The target is a DUF4440 domain-containing protein from Deinococcus aquiradiocola, and the sequence used here may be a single domain of it. The binding site spans several strands and their adjoining loops, with a mix of hydrophobic, polar and charged side chains.

Target sequence: MIPTNSAAEQDVRRTVTHLHQAMVDARTDVLEDLLDPGYTLTHLTGEVQPREAWFAAIRSRAFEYHHIREVATAVALEPDVAVVTGRGIVTATIHGMRHPWRLAFVMRFVRTGGRWVAMNAQYSTW

Starting binder, an 83-residue minibinder: MSPLEEFLEEMKKKFKGFNERDSELIKRLYYYFKRRMGGSLSDSQIFVLVIFVFAKYRESGSFDKLEKRLEELEEEEEEEEEQ

Co-folded model of the target and the binder:
């Protein structure tokens, strides 16, 4: 058997899954620990949303994440930097309209104090 | 009535003081997203994207910024197609 994942890679993958679970649970307190204060999210629209605005959207239920299925992920790993490229099916209600969304994402992480912290995410369709 | 026309009627009911500029901006957003993602997204999903952008700029009173942003996006699209 040839190992395909290092311990660091598995930690990054767990962080991505933890981030997705926190979104579904609407736990902005958990997300605050996983995301850099300067975190940005680039939506399908091309709009760049700062972390605090994204939290406000979650708290107000303008963004309601119901389920996130991680279809595929790949990790490009350096000692203190990781880039996760993935595909998922995100079932969400956005401004009162519920849809499944086939989203491709690129998330950039840095390792700080032994923890992986997300710096940004960029979304597209697949 | 087309899905876009139905959507415009709903937006007119949703936003107080909805005017011709609002209608024009929604149409431009719709056609921009339709061209880029219409093969991947339904019209219903494209309307979500339109509301996401339109409501943000309408709430802030920044329609001049929205028009400028649309011009940039449309120019980038044109450059990509010609290059």
């Amino acid at each position: 058997m040839i190992p395909t994942n290092s311990a660091a890679e598995q930690d990054v993958r767990r962080t991505v899954t933890h981030l997705h679970q926190a979104m579904v649970d609407a736990r902005t307190d958990v997300l605050e620990d996983l995301l850099d204060p300067g975190y940005t999210l680039t939506h399908l629209t091309g709009e760049v949303q700062p972390r605090e605005a994204w939290f406000a959207a979650i708290r107000s239920r303008a963004f309601e994440y119901h389920h996130i299925r991680e279809v595929a992920t790949a990790v490009a790993l350096e000692p203190d930097v990781a880039v996760v490229t993935g595909r998922g099916i995100v079932t969400a209600t956005i401004h009162g309209m519920r849809h499944p969304w086939r989203l491709a994402f690129v998330m950039r992480f840095v390792r700080t104090g032994g923890r992986w912290v997300a710096m940004n995410a960029q979304y597209s369709t697949w | 009535m087309s899905p876009l026309e139905e959507f415009l009627e709903e937006m007119k009911k949703k936003f107080k003081g909805f005017n011709e500029r609002d209608s024009e901006l929604i149409k431009r957003l719709y056609y921009y997203f339709k061209r880029r993602m219409g093969g991947s997204l339904s019209d219903s999903q494209i309307f979500v994207l339109v509301i996401f952008v339109f409501a943000k700029y309408r709430e802030s009173g920044s329609f001049d910024k929205l028009e400028k942003r649309l011009e940039e996006l449309e120019e980038e699209e044109e450059e990509e197609e010609e290059q």

The binder meets the site mainly through helix 3, helped by helix 2 and the loop between them. Each trial mutates the incumbent, the best design so far, which at first is the starting binder. Nothing here was made or tested, and all structures and binding effects are predictions. Target residues are labelled as such, and all others belong to the binder.

## Trial 1: L41Y+S44D

L41, in the loop, rests on target W101 and T125, while S44 in helix 3 hydrogen-bonds to target H99. The L41Y+S44D variant is predicted to bind less tightly than the incumbent and is dropped. Y41 keeps the packing, reaches target L44, and hydrogen-bonds to target T125 and the R102 backbone, whereas D44 only grazes target H99. The added contacts do not explain the loss, and either mutation could be responsible.

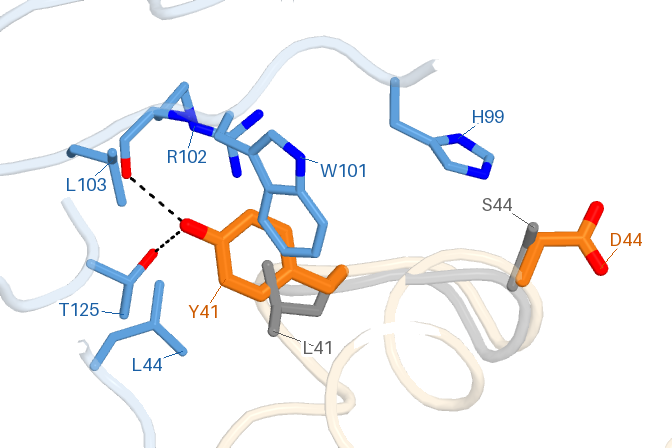
L41Y+S44D near target L44, H99, W101, R102 and T125, with old side chains in gray, new ones in orange and target residues in blue. Only one of the repeated predictions is pictured each time, with dashes for its possible hydrogen bonds; the text goes by what most predictions agree on, which may be fewer bonds.

## Trial 2: S44R+L49Y

S44 bonds to target H99, and L49 in helix 3 nestles against target L44, T45 and W101. The prediction for S44R+L49Y: likely a far poorer binder than the incumbent. The variant finds no reliable binding position and is discarded. Tyrosine may be too bulky for the leucine's niche, though the arginine could also interfere.

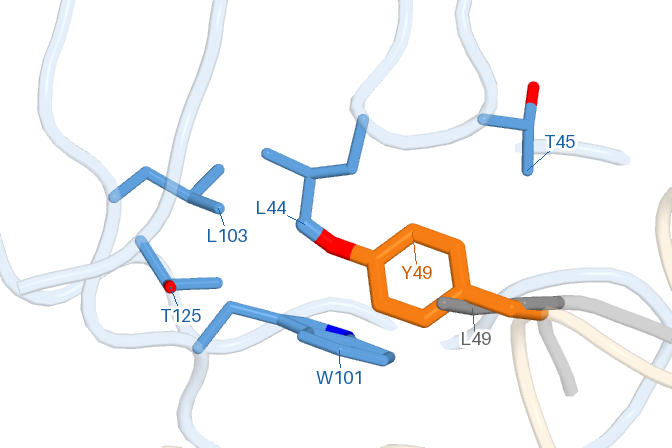
L49Y beside target L44, T45 and W101.

## Trial 3: F33S+M37I

In helix 2, F33 lies against target T45, and M37 against target L44 and T125. The computed outcome for F33S+M37I is a large loss, so the incumbent stays. S33 makes no lasting contact, I37 reaches only target L44, and F52 slips off target T45. Shorter side chains probably leave this target loop poorly covered.

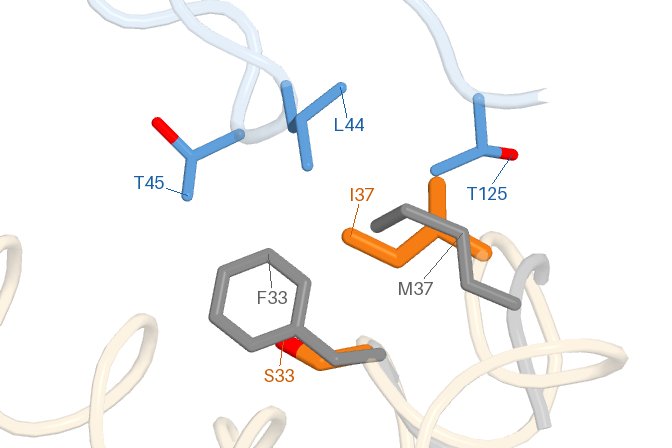
F33S+M37I with target L44, T45 and T125.

## Trial 4: S44L+Q45V

Next to S44 and its bond to target H99, Q45 packs against target H99 and W101 and hydrogen-bonds to the target P100 backbone. S44L+Q45V is predicted to bind far less tightly than the incumbent and is set aside. No dependable arrangement of the complex emerges. Neither new side chain can hydrogen-bond, which may leave the start of helix 3 unanchored.

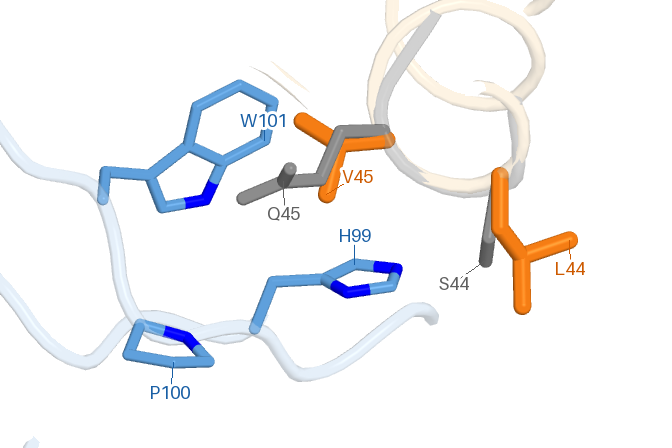
S44L+Q45V laid onto the incumbent's pose, with target H99, P100 and W101.

## Trial 5: V53I+K68E

V53 in helix 3 touches target T45, while K68 in helix 4 has no regular partner on the target. V53I+K68E is modelled as on par with the incumbent, which is retained. I53 still meets target T45, and E68 stays clear. M37 leaves target T125 and Y57 loses its hydrogen bond to target E47, suggesting that neither contact is essential.

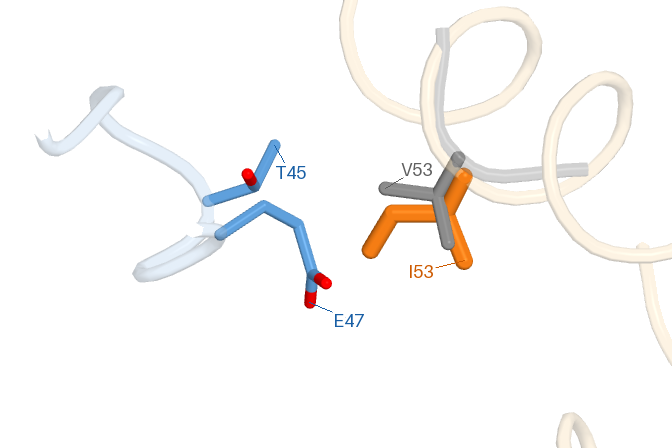
V53I near target T45 and E47.

## Trial 6: V53Y+K56D

V53 sits on target T45, and K56, a turn along the helix, forms a salt bridge with target E47. The modelled result for V53Y+K56D is a large loss, and the pair is rejected. Y53 keeps the packing and adds a hydrogen bond to the target T45 backbone, but D56 disengages. Putting a negative charge near the glutamate is a plausible cause, although the tyrosine's bulk may contribute.

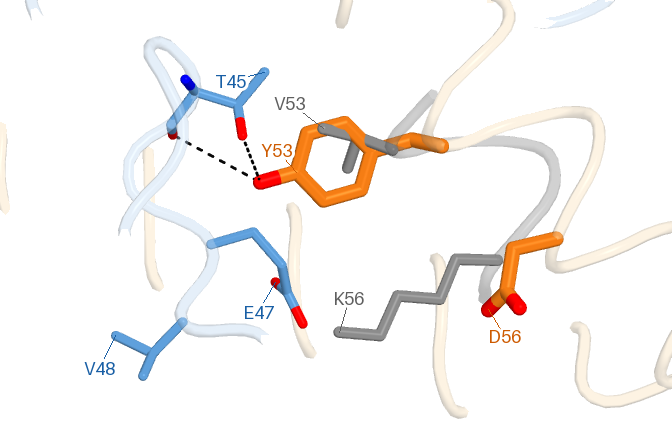
V53Y+K56D with target T45, E47 and V48.

## Trial 7: F52M+F54Y

F52 in helix 3 packs against target H43, T45, E47 and F63, while F54 makes no sustained target contact. F52M+F54Y is predicted to bind more tightly and becomes the new incumbent. M52 keeps target H43 and F63, trading target T45 and E47 for I94. Y54 remains off the interface, and M37 loses touch with target T125. Flexible methionine may fit this largely hydrophobic patch better than a rigid ring, but an indirect effect of Y54 cannot be excluded.

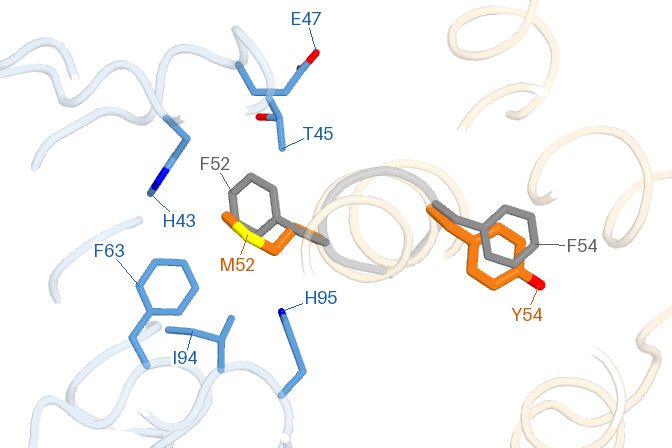
F52M+F54Y with target H43, T45, E47, F63 and I94.

## Trial 8: V50A+I51N

In helix 3, V50 has no steady hold on the target, while I51 leans on target H95 and M97. V50A+I51N is expected to be a poorer binder than the incumbent and is not kept. A50 stays out of contact and N51 hardly reaches either partner. F47 picks up target M97, and S40 leaves target T125. Polar asparagine probably covers this patch less well, and alanine could weaken the binder's internal packing.

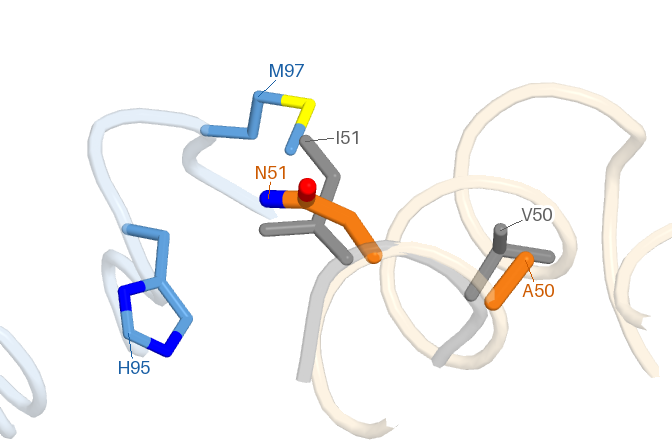
V50A+I51N near target H95 and M97.

## Trial 9: F33Y+A55S

F33 covers target T45, while A55 in helix 3 makes no consistent contact. The predicted outcome for F33Y+A55S is a wash, leaving the incumbent in place. Y33 preserves the packing and hydrogen-bonds to the target T45 backbone, S55 brushes target H95, and M52 gains target T45. The new bond may merely repay the cost of taking a hydroxyl out of water.

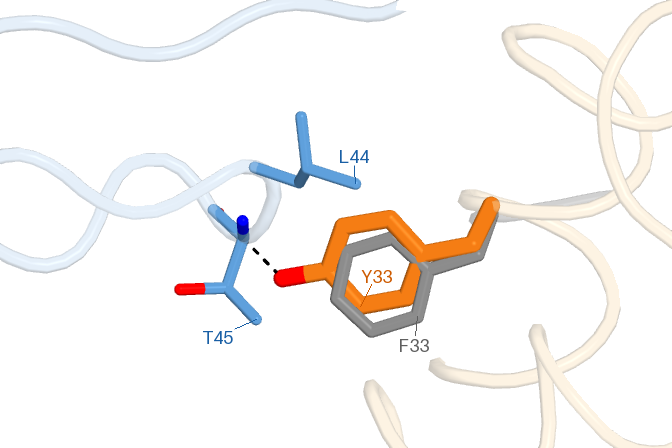
F33Y beside target L44 and T45.

## Trial 10: K56I+Y57F

K56 and Y57 both engage target E47, by a salt bridge and a hydrogen bond respectively. K56I+Y57F is expected to bind less tightly than the incumbent and is dropped. I56 loses contact and F57 only skims the glutamate. M37 also leaves target L44, and S40 leaves target T125. As in trial 6, the result suggests that target E47 prefers a positive partner, though K56 is never changed alone.

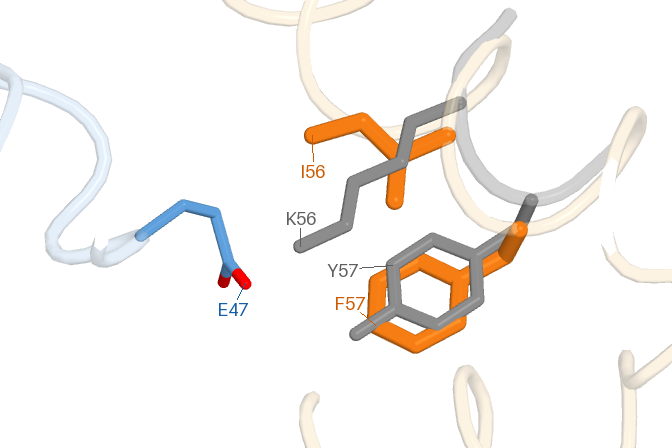
K56I+Y57F around target E47.

## Trial 11: F33Q+M37V

F33 and M37 rest on target T45 and L44 respectively. F33Q+M37V is modelled as a weaker binder, so the incumbent stands. Q33 makes only glancing contact with those residues, and V37 no longer holds the target. Together with trial 3, this suggests that helix 2 needs large side chains with hydrophobic surface to reach the loop.

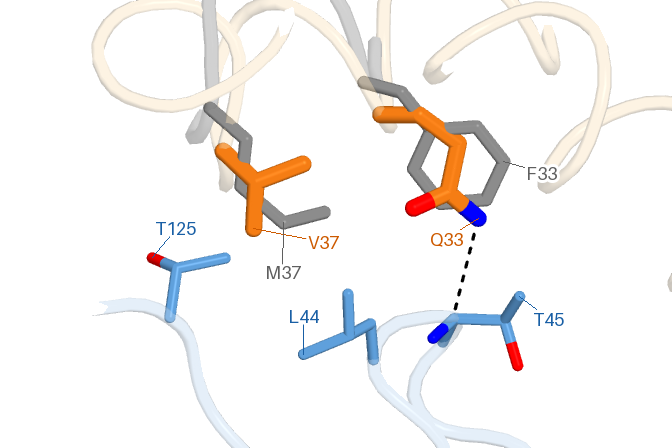
F33Q+M37V with target L44, T45 and T125.

## Trial 12: V48L+V53Q

V48 in helix 3 fits among target I94, M97 and W101, and V53 touches target T45. The computed outcome for V48L+V53Q is a large loss, and neither mutation is kept. Both new residues retain those partners, but their neighbours shift: I51 leaves target H95 and M97, and M52 swaps target H43 for H95. New contacts from M37 to target T125 and from S40 to the target W126 backbone fail to compensate. The larger leucine may push helix 3 out of position, though Q53 could share the blame.

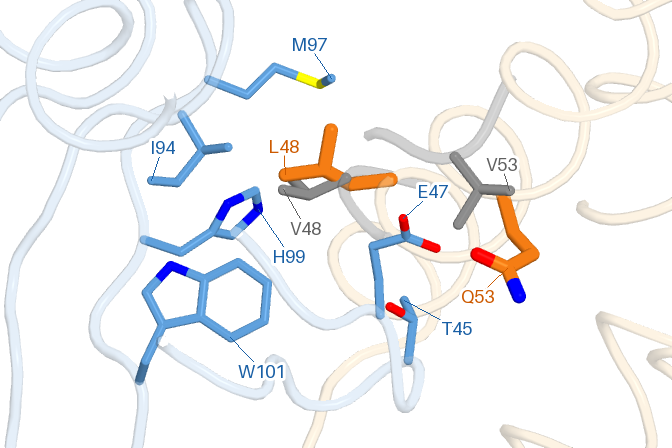
V48L+V53Q with target T45, I94, M97 and W101.

## Trial 13: M37Y+V53M

M37 contacts target L44, and V53 contacts target T45. M37Y+V53M is predicted to bind more tightly and takes over as incumbent. Y37 packs against target L44 and T125 and hydrogen-bonds to the target L44 backbone. M53 moves onto target E47, and S40 exchanges its packing on target T125 for a hydrogen bond. Tyrosine plausibly supplies the reach that isoleucine and valine lacked at position 37, but its contribution cannot be separated from that of M53.

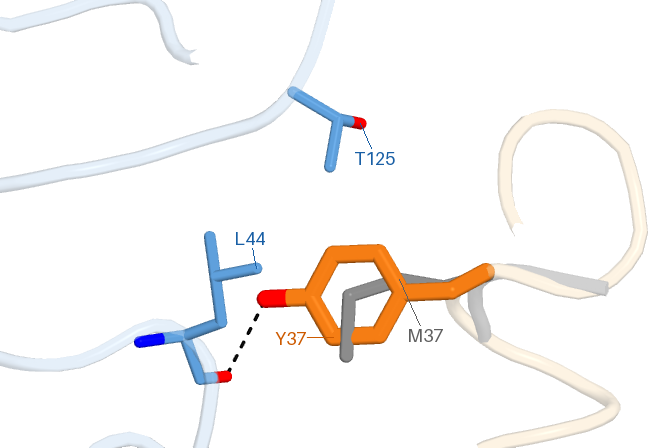
M37Y beside target L44 and T125.

## Trial 14: K14E+Q45V

K14 in helix 1 just grazes target H95, while Q45 lies on target H99 and W101 and bonds to the target P100 backbone. K14E+Q45V is expected to be a far poorer binder than the incumbent and is discarded. E14 is out of contact. V45 packs against target M97, H99 and W101 but cannot make the backbone bond. S40 and S44 lose their hydrogen bonds too, and L41 leaves target W101. Both trials containing Q45V fare badly, which suggests that glutamine positions this whole stretch.

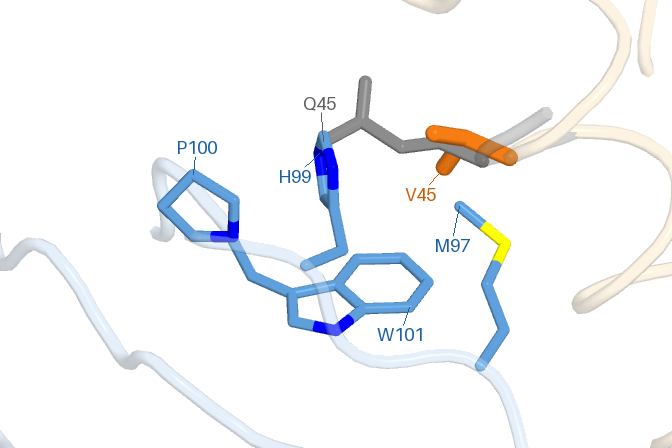
Q45V with target M97, H99, P100 and W101.

## Trial 15: V48M+Y57N

V48 sits among target I94, M97 and W101, and Y57 both packs against and hydrogen-bonds to target E47. The modelled outcome for V48M+Y57N is a large loss, so the incumbent holds. M48 keeps the same partners, but N57 disengages, I51 leaves target H95 and M53 leaves target E47. The displacement of I51 echoes trial 12 and hints that position 48 has little spare room, though losing the tyrosine may also matter.

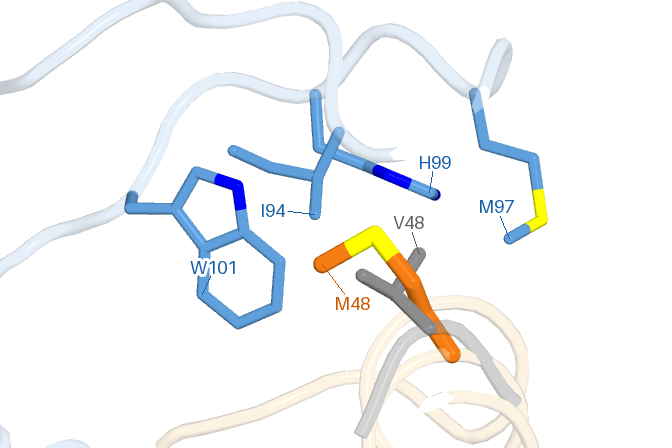
V48M among target I94, M97, H99 and W101.

## Trial 16: S40A+S44A

S40 in the loop hydrogen-bonds to target T125, and S44 bonds to and rests on target H99. S40A+S44A is predicted to bind about as tightly as the incumbent, which stays. A40 packs against target T125, while A44 scarcely meets target H99. The serine bonds seem to add little, perhaps because water serves as an equally good partner.

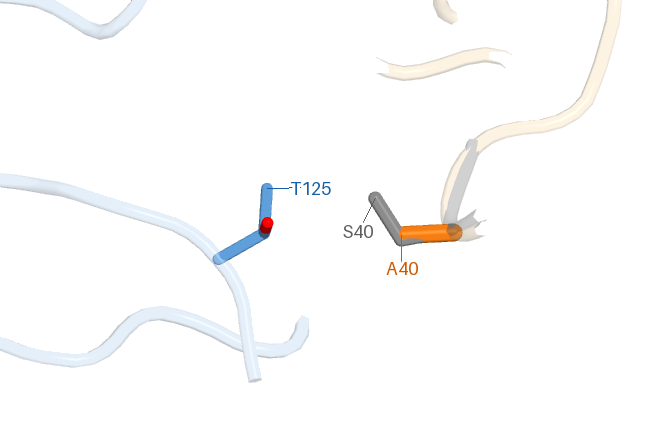
S40A next to target T125.

## Trial 17: K14H+S44G

K14 lightly touches target H95, and S44 bonds to target H99. K14H+S44G is computed to be on par with the incumbent and does not replace it. H14 has no stable contact, and G44 only brushes target H99. The serine again looks dispensable, so the earlier losses involving position 44 probably stem from larger or charged replacements, or from the accompanying mutations.

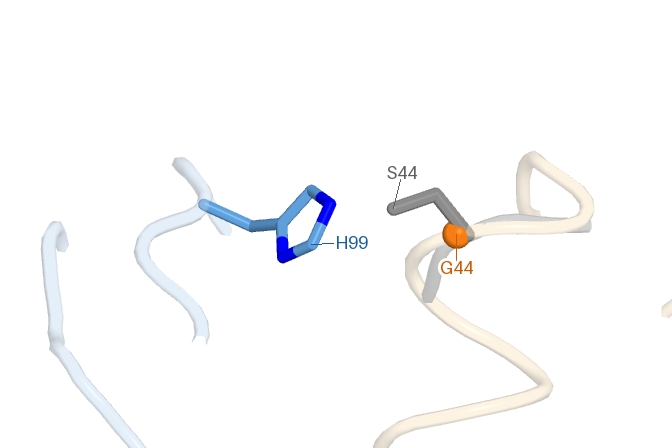
S44G next to target H99.

## Trial 18: Q45F+Y57P

Q45 bonds to the target P100 backbone and packs on target H99 and W101, while Y57 holds target E47. The predicted outcome for Q45F+Y57P is a loss, and the pair is rejected. F45 lies against all of glutamine's partners but lacks its hydrogen bond, and L41 leaves target W101. P57 makes no lasting contact and the K56 salt bridge disappears, possibly because proline distorts the helix. Either change could explain the result.

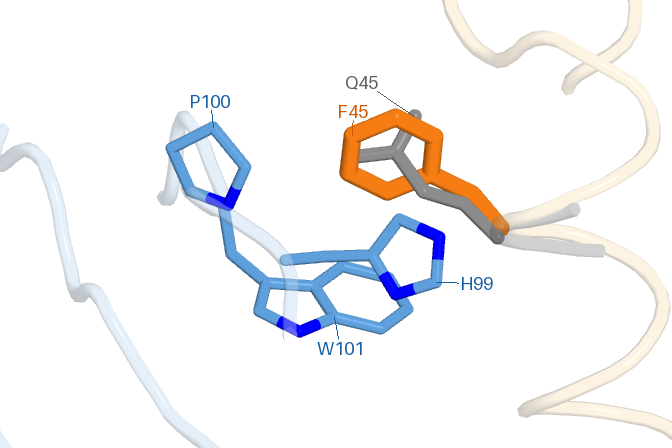
Q45F with target H99, P100 and W101.

## Trial 19: K14L+L49N

K14 sits at the fringe near target H95, while L49 packs against target L44, T45 and W101. K14L+L49N is expected to bind far less tightly than the incumbent and is dropped. The variant settles into no trustworthy pose. Since position 14 tolerated histidine, the likelier cause is polar asparagine in the leucine's largely hydrophobic niche.

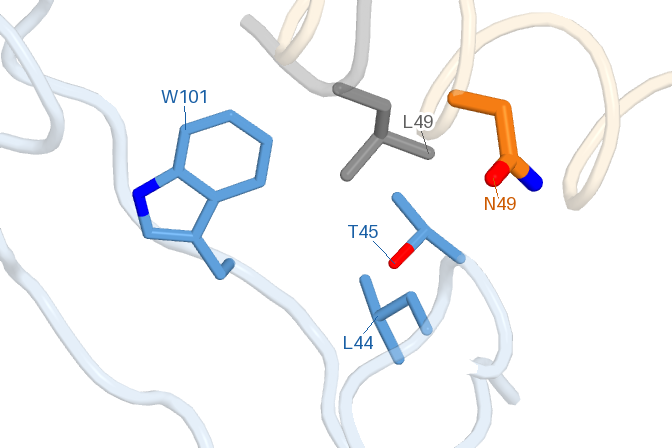
L49N beside target L44, T45 and W101.

## What the target wants

The best design is the incumbent from trial 13, carrying M37Y+F52M+V53M+F54Y. It is predicted to bind far better than the starting binder, with a confidently modelled interface.

Final binder: MSPLEEFLEEMKKKFKGFNERDSELIKRLYYYFKRRYGGSLSDSQIFVLVIMMYAKYRESGSFDKLEKRLEELEEEEEEEEEQ

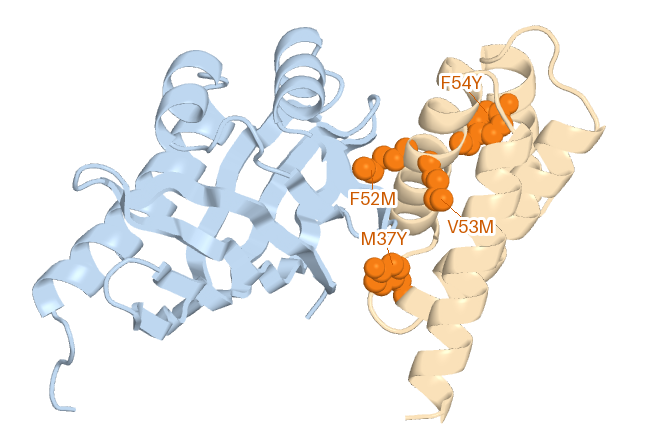
The final complex, with the target in pale blue, the binder in pale orange and the side chains that differ from the start as orange spheres.

Because mutations came in pairs, preferences at single positions are inferences. The predictions favor a closely fitted hydrophobic face on helix 3: compact V48 among target I94, M97 and W101, L49 against target L44, T45 and W101, I51 on target H95 and M97, and flexible M52 on target H43, F63 and I94. On helix 2 they favor large aromatic side chains over the target L44 and T45 loop, with phenylalanine or tyrosine at 33 and tyrosine at 37. L41 adds cover on target W101 and T125.

The favored polar contacts lie at either end of that face. Q45 bonds to the target P100 backbone, and positive K56 pairs with target E47, flanked by M53 and Y57. In the final model R69, which no trial mutates, also bridges to target E47 and bonds to the target G46 backbone. Small residues appear sufficient at 40 and 44.

The predictions argue against enlarging 48, putting tyrosine or asparagine at 49, making 51 polar, shortening 33 and 37, replacing Q45 with a hydrophobic residue, or stripping target E47 of its positive partner at 56. They favor keeping the central fit intact over adding hydrogen bonds, which often appear without any computed gain.